# Minibinder variants against Sphingobacterium thiol reductase thioredoxin

Target, thiol reductase thioredoxin from Sphingobacterium: MARIIKFEKNDCAPCAQVSAYLDQKGIQYETVNPFDEPDLAARFKIRTVPTVIVLENEEIQHRIIGFKPEELAAIAL

Starting minibinder: SVDIFKILLEELQEDANDPNADNADSFDVLEVVVRFIAARLSKRQLRIVRRRFRRSKSRTVQRILRIVQEFINQ

All structures and binding outcomes here were predicted by a model, not measured.

## Step 1: F27L

There was reason to expect that F27L made binding much stronger than in the starting design. In the binder's second helix, F27 had rested against target K9, C12 and P14 and shared a backbone hydrogen bond with target V49. Leucine made no lasting contact, and the pose shifted. Binder I7, L8 and D25 gained contacts with target K45, R47 and K9, respectively, while binder V29 let go of target R47. The benefit may have come from this repositioning. The variant became the reference, the best design so far and the base for further changes.

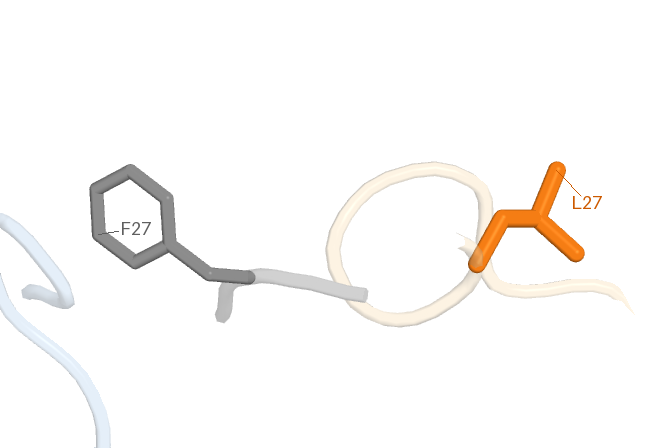
F27L with the old binder laid onto the new pose, old side chain gray and new orange; target residues, blue in other close-ups, are too distant to appear. These views use one predicted model apiece and draw its polar contacts as dashes; the description keeps to bonds found in a majority of the models.

## Step 2: F36A

The F36A variant's predicted affinity was far lower than the reference's. In the second helix, F36 had covered target P38, D39 and A42. With alanine, the binder could not be placed reliably, which suggested that the ring helped anchor it on this target helix. F36 stayed.

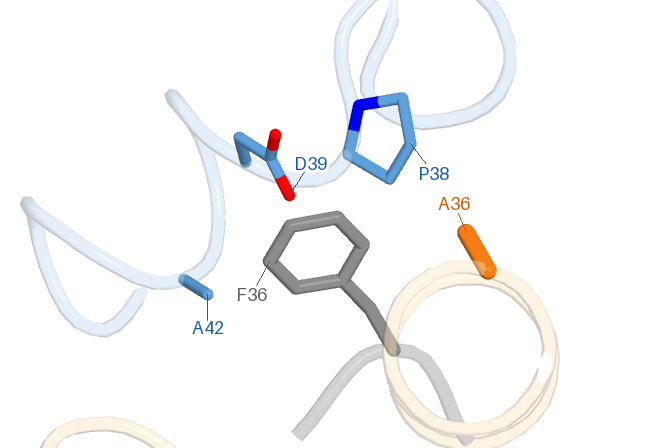
F36A beside target P38, D39 and A42.

## Step 3: D25P

Swapping in D25P was predicted to leave a stronger binder. This loop position traded a backbone hydrogen bond to target K9 for packing against target R47. Binder S26 also gained a backbone hydrogen bond with that arginine, although binder L30 stopped packing against it. Proline restricts the backbone and may have favored this loop arrangement. D25P was carried forward.

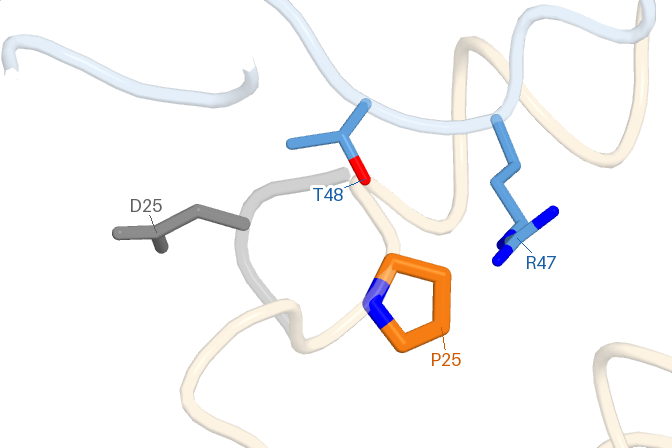
D25P near target R47 and T48, with the old binder laid onto the new pose.

## Step 4: D28Y

Benchmarked against the reference, D28Y ranked lower for predicted binding. Early in the second helix, D28 had formed a salt bridge with target K9 and leaned on target F35. Tyrosine instead lay against target K9 and P34 and hydrogen-bonded to target N33. The pose moved, rearranging the first helix's contacts with target K45. The new contacts apparently did not repay the lost charge pair, and the change was dropped.

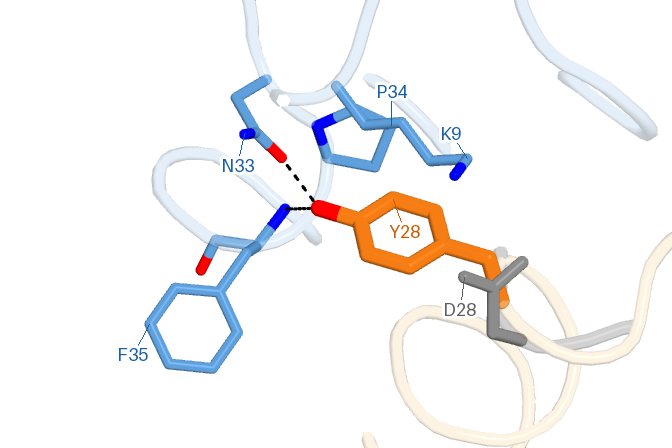
D28Y among target K9, N33, P34 and F35.

## Step 5: D15I

The D15I variant showed improved binding in the model. In the first helix, a salt bridge to target R47 gave way to packing against the same residue. Arginine has a hydrocarbon stretch beneath its charged tip, which plausibly suited isoleucine. Elsewhere, binder V2 reached target R43, and binder E10 took over from E11 as the salt-bridge partner of target K45, so the gain may not have been purely local. D15I joined the reference.

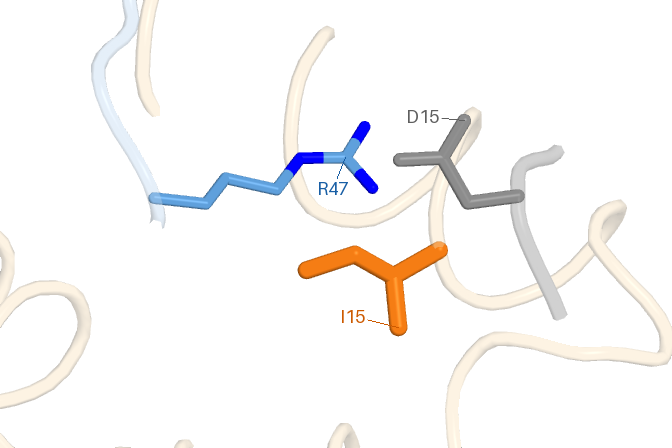
D15I beside target R47, with the old binder laid onto the new pose.

## Step 6: D28Y

When introduced into the updated reference, D28Y severely impaired predicted binding. The salt bridge to target K9 disappeared again, and this time tyrosine only grazed target F35. Binder V29 also lost its contact with that ring, while binder E14 gained a salt bridge to target K45. Having little to replace the aspartate's contacts may explain the larger penalty. D28 stayed.

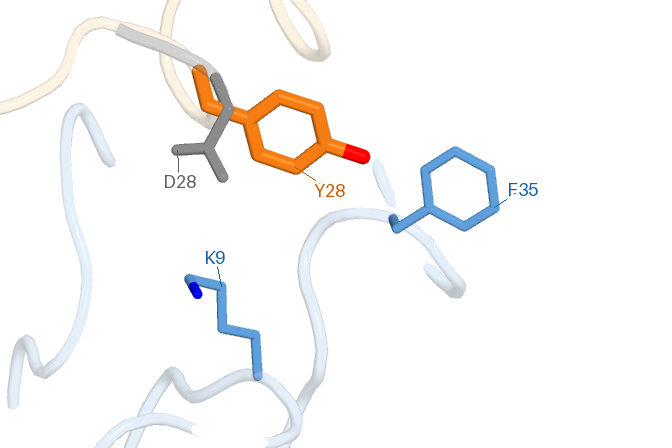
D28Y beside target K9 and F35.

## Step 7: E10K/E11D

There was reason to expect that E10K/E11D weakened binding. In the first helix, E10 had paired with target K45, while E11 lay against that lysine and paired with target R47. Binder K10 hardly reached the lysine, and the shorter D11 kept only the arginine salt bridge. Charge repulsion and lost packing were both plausible causes, but their shares could not be separated. Neither change was kept.

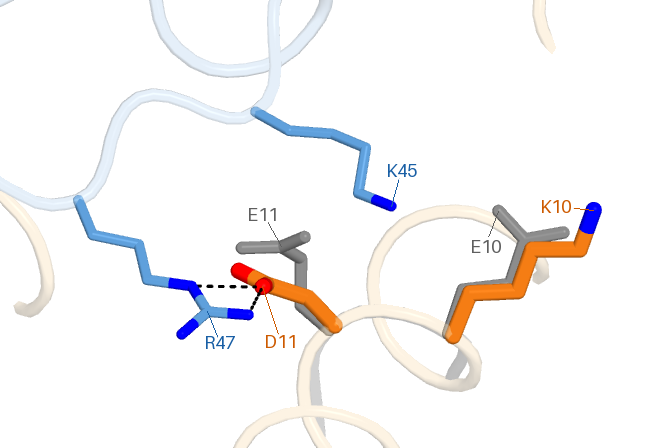
E10K/E11D beside target K45 and R47.

## Step 8: F36S

Compared with the reference, F36S had a lower computed affinity. Serine still touched target P38 and replaced packing against target D39 with a hydrogen bond. Binder R40 gained a salt bridge to that aspartate, while binder V29 lost contact with target I46. As with alanine, a small side chain seemed a poor substitute for the broad ring, even with added polar contacts. F36 was retained.

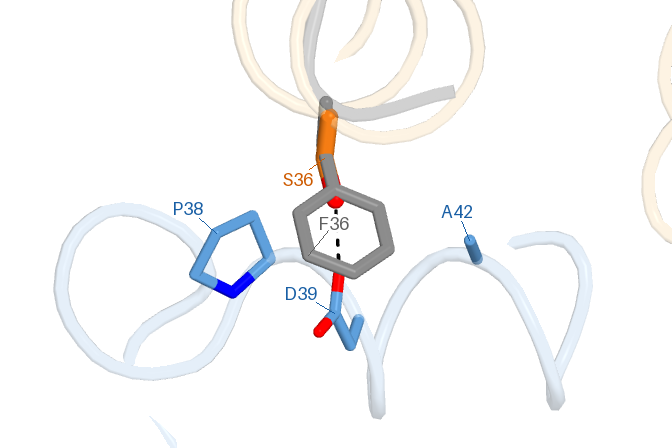
F36S beside target P38, D39 and A42.

## Step 9: I4Y/L27F

Swapping in I4Y/L27F gave a binder expected to hold the target more strongly. In the first helix, I4 had lacked a lasting contact, whereas tyrosine hydrogen-bonded to target D39. Position 27 regained its starting phenylalanine, but neither residue there engaged the target steadily in this setting. Binder E14 and D18 gained salt bridges to target K45 and R47, respectively, and binder V32 reached target P34. The tyrosine's hydrogen bond may have contributed, but neither change was tested alone on this reference. Both were carried forward.

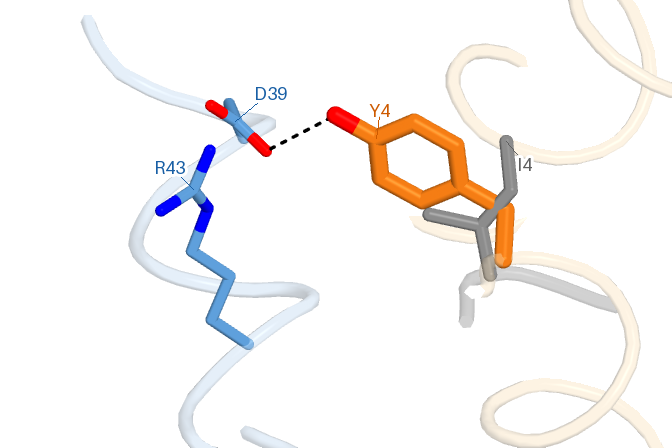
I4Y near target D39 and R43.

## Step 10: A24L

Against the reference, A24L ranked about equally for predicted binding. The loop alanine had only brushed target T48, while leucine settled against both target R47 and T48. The added contact brought no clear benefit, and A24 stayed.

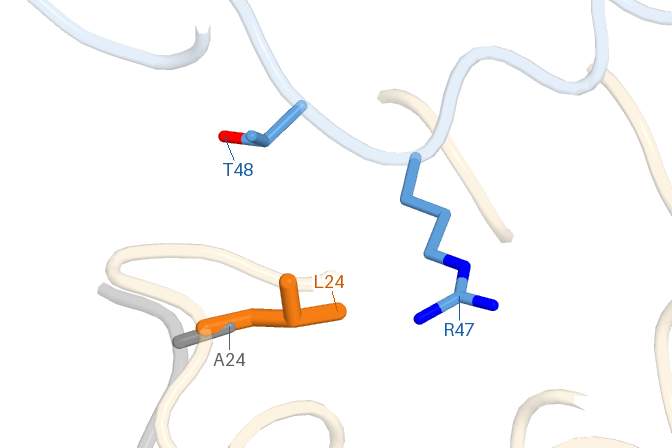
A24L beside target R47 and T48.

## Step 11: I15Y

The I15Y variant showed reduced binding in the prediction. Tyrosine lay against target R47 as isoleucine had, but binder D18 lost its salt bridge to that arginine and binder L30 its packing there. Binder E14 switched partners from target K45 to R47. The larger ring may have disturbed the residues gathered around the arginine. I15 was retained.

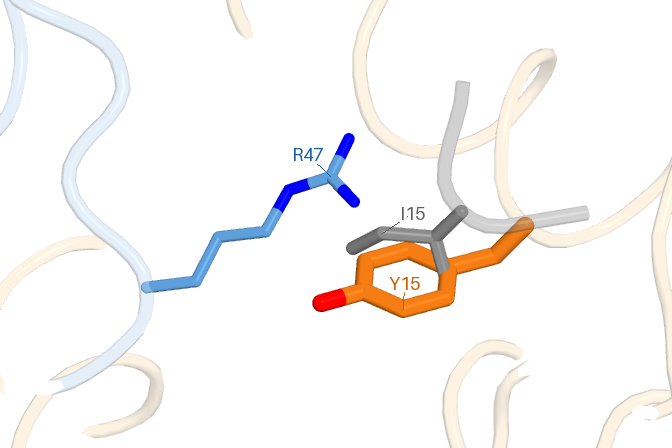
I15Y beside target R47.

## Step 12: E14Q

When introduced into this binder, E14Q had little effect on modelled binding. The first-helix glutamate had formed a salt bridge with target K45, whereas neutral glutamine only skimmed target K45 and R47. That bridge seemed dispensable, perhaps because binder E10 also paired with the lysine. The reference was unchanged.

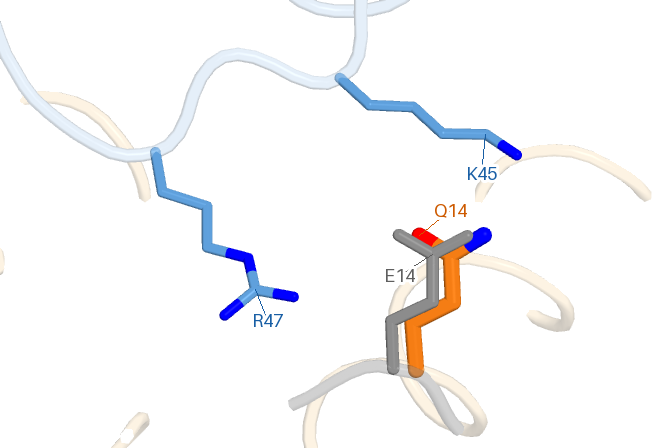
E14Q near target K45 and R47.

## Step 13: I15E

I15E was expected to make binding much weaker. Glutamate replaced packing against target R47 with a salt bridge, as the starting aspartate had formed. Binder V2, Y4 and E10 lost their respective interactions with target R43, D39 and K45, although binder Y4 now touched target K45 and binder F36 reached target A42. Together with step 5, this suggested that a nonpolar residue here supported the wider interface better than a charge pair did. The change was dropped.

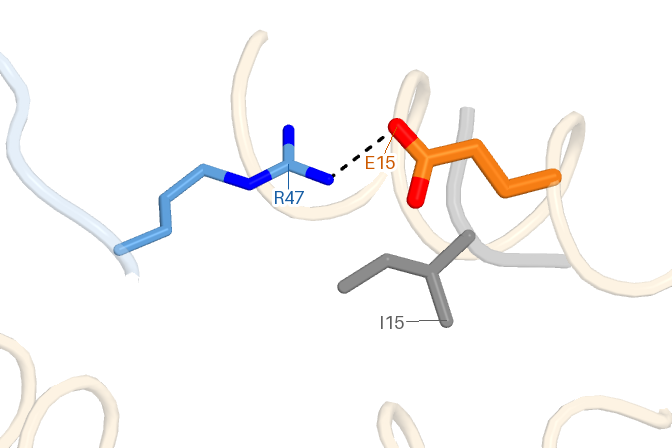
I15E beside target R47, with the old binder laid onto the new pose.

## Step 14: V2Q

The V2Q variant's predicted affinity was about the same as the reference's. Near the binder's N-terminus, valine had touched target R43, while glutamine found no steady partner. Binder Y4 gained packing against target D39, and binder V32 lost target P34. The valine's contact appeared minor or easily offset. V2 stayed.

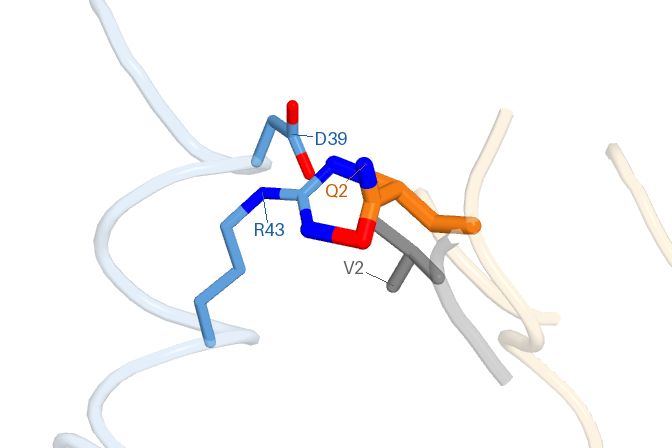
V2Q near target D39 and R43.

## Step 15: E14D

Swapping in E14D left a roughly equally good binder in the model. Aspartate kept the charge but, being shorter, made only glancing contact with target K45 and R47. As in step 12, losing this position's salt bridge to the lysine cost little. The reference kept E14.

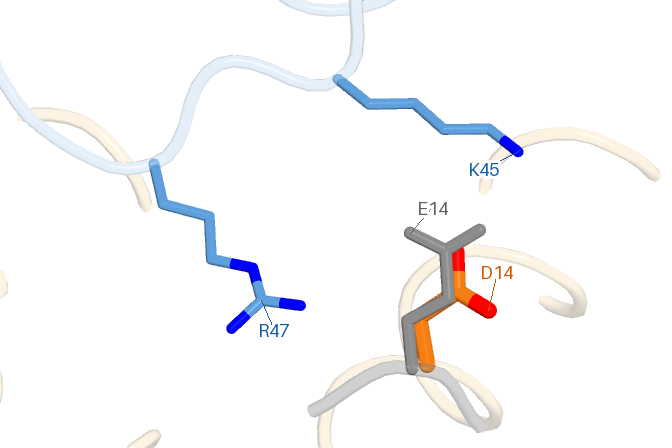
E14D near target K45 and R47.

## Step 16: V29F

Benchmarked against the reference, V29F ranked far lower for computed binding. In the second helix, V29 had nestled among target P34, F35, I46, R47, T48 and V49. Phenylalanine touched the same residues, but binder L30 and V32 lost their packing against target R47 and P34, respectively. The ring was probably too bulky to let its neighbors sit closely. It was not kept.

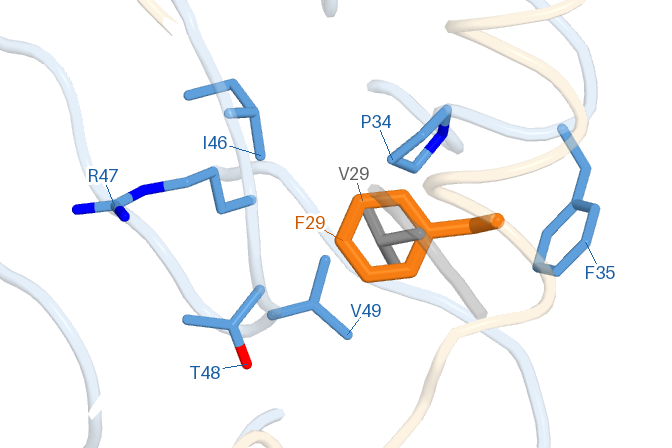
V29F among target P34, F35, I46, R47, T48 and V49.

## Step 17: P25E/I37L

The P25E/I37L variant showed essentially unchanged predicted binding. By now the loop proline had no persistent target contact, and glutamate made none either, so proline's earlier advantage may have depended on its setting. In the second helix, leucine met target A42 just as I37 had. Both positions seemed tolerant, although opposing effects could have cancelled. Neither change was adopted.

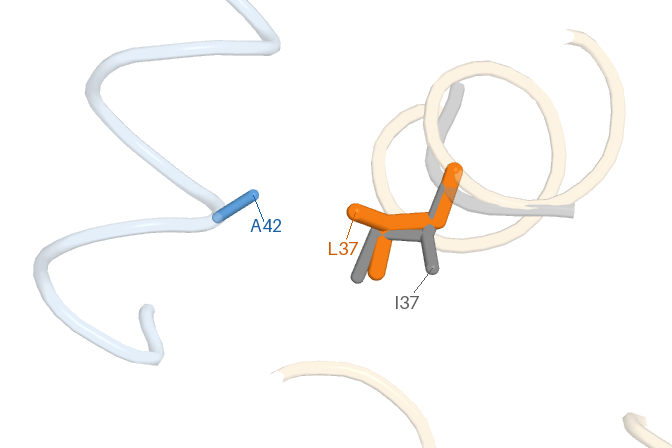
I37L beside target A42.

## Step 18: V29D

When introduced into the reference, V29D greatly impaired modelled binding. Aspartate stayed against target T48 and V49 and formed a salt bridge with target K9, but gave up target P34, F35, I46 and R47. A charged group probably suited this largely nonpolar site poorly, even with a lysine within reach. V29 stayed.

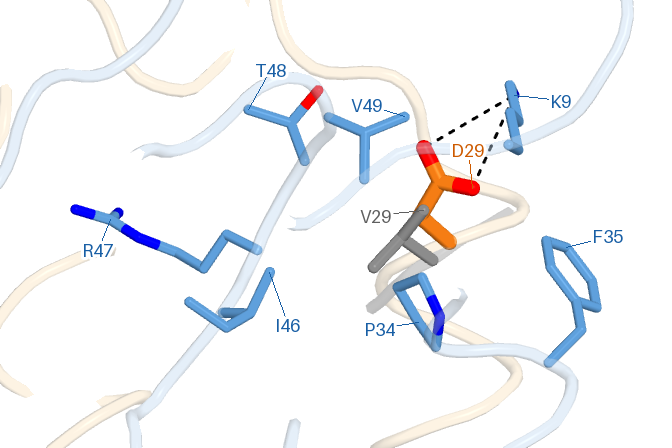
V29D with target K9, P34, F35, I46, R47, T48 and V49.

## The highest-ranked design

The best design overall was the reference from step 9, with predicted binding far better than the start's. It differed from the start by I4Y/D15I/D25P, since position 27 had returned to phenylalanine.

Final sequence: SVDYFKILLEELQEIANDPNADNAPSFDVLEVVVRFIAARLSKRQLRIVRRRFRRSKSRTVQRILRIVQEFINQ

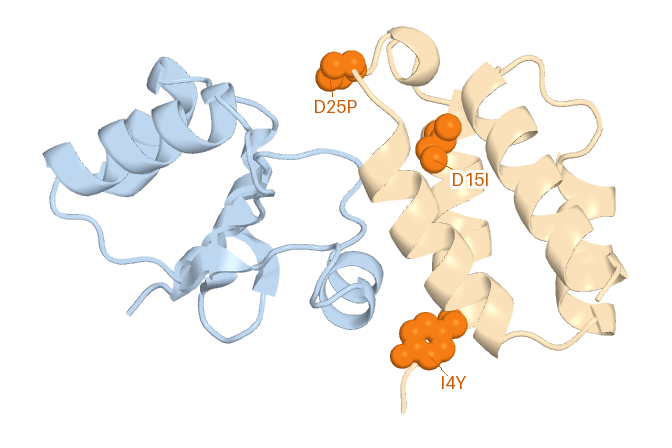
The whole final complex, with the target pale blue, the binder pale orange and the side chains that differ from the start as orange spheres.

## What this target wants from a binder

The predictions favored a second helix anchored by D28, V29 and F36. Position 29 suited a compact nonpolar side chain, fitted between target P34 and F35 and the target loop from I46 to V49. Position 28 suited an acid paired with target K9, and position 36 a broad ring over target P38 and D39. Binder L30 added a backbone hydrogen bond to target R47, and binder V32, V33 and I37 extended the nonpolar face.

On the first helix, the predictions favored isoleucine at 15 against target R47, with the glutamates at 10 and 11 kept as a pair beside target K45 and R47. Proline at 25 helped when introduced, while tyrosine at 4 was supported only in combination with L27F. Positions 2, 14 and 24 tolerated the substitutions tried.

The predictions disfavored an aromatic ring or an acid at 15 or 29, tyrosine at 28, a small residue at 36, and E10K/E11D. Although the target presented several basic side chains, a salt bridge was no guarantee of better predicted binding: at both 15 and 29, a branched nonpolar residue outranked an acid that formed one.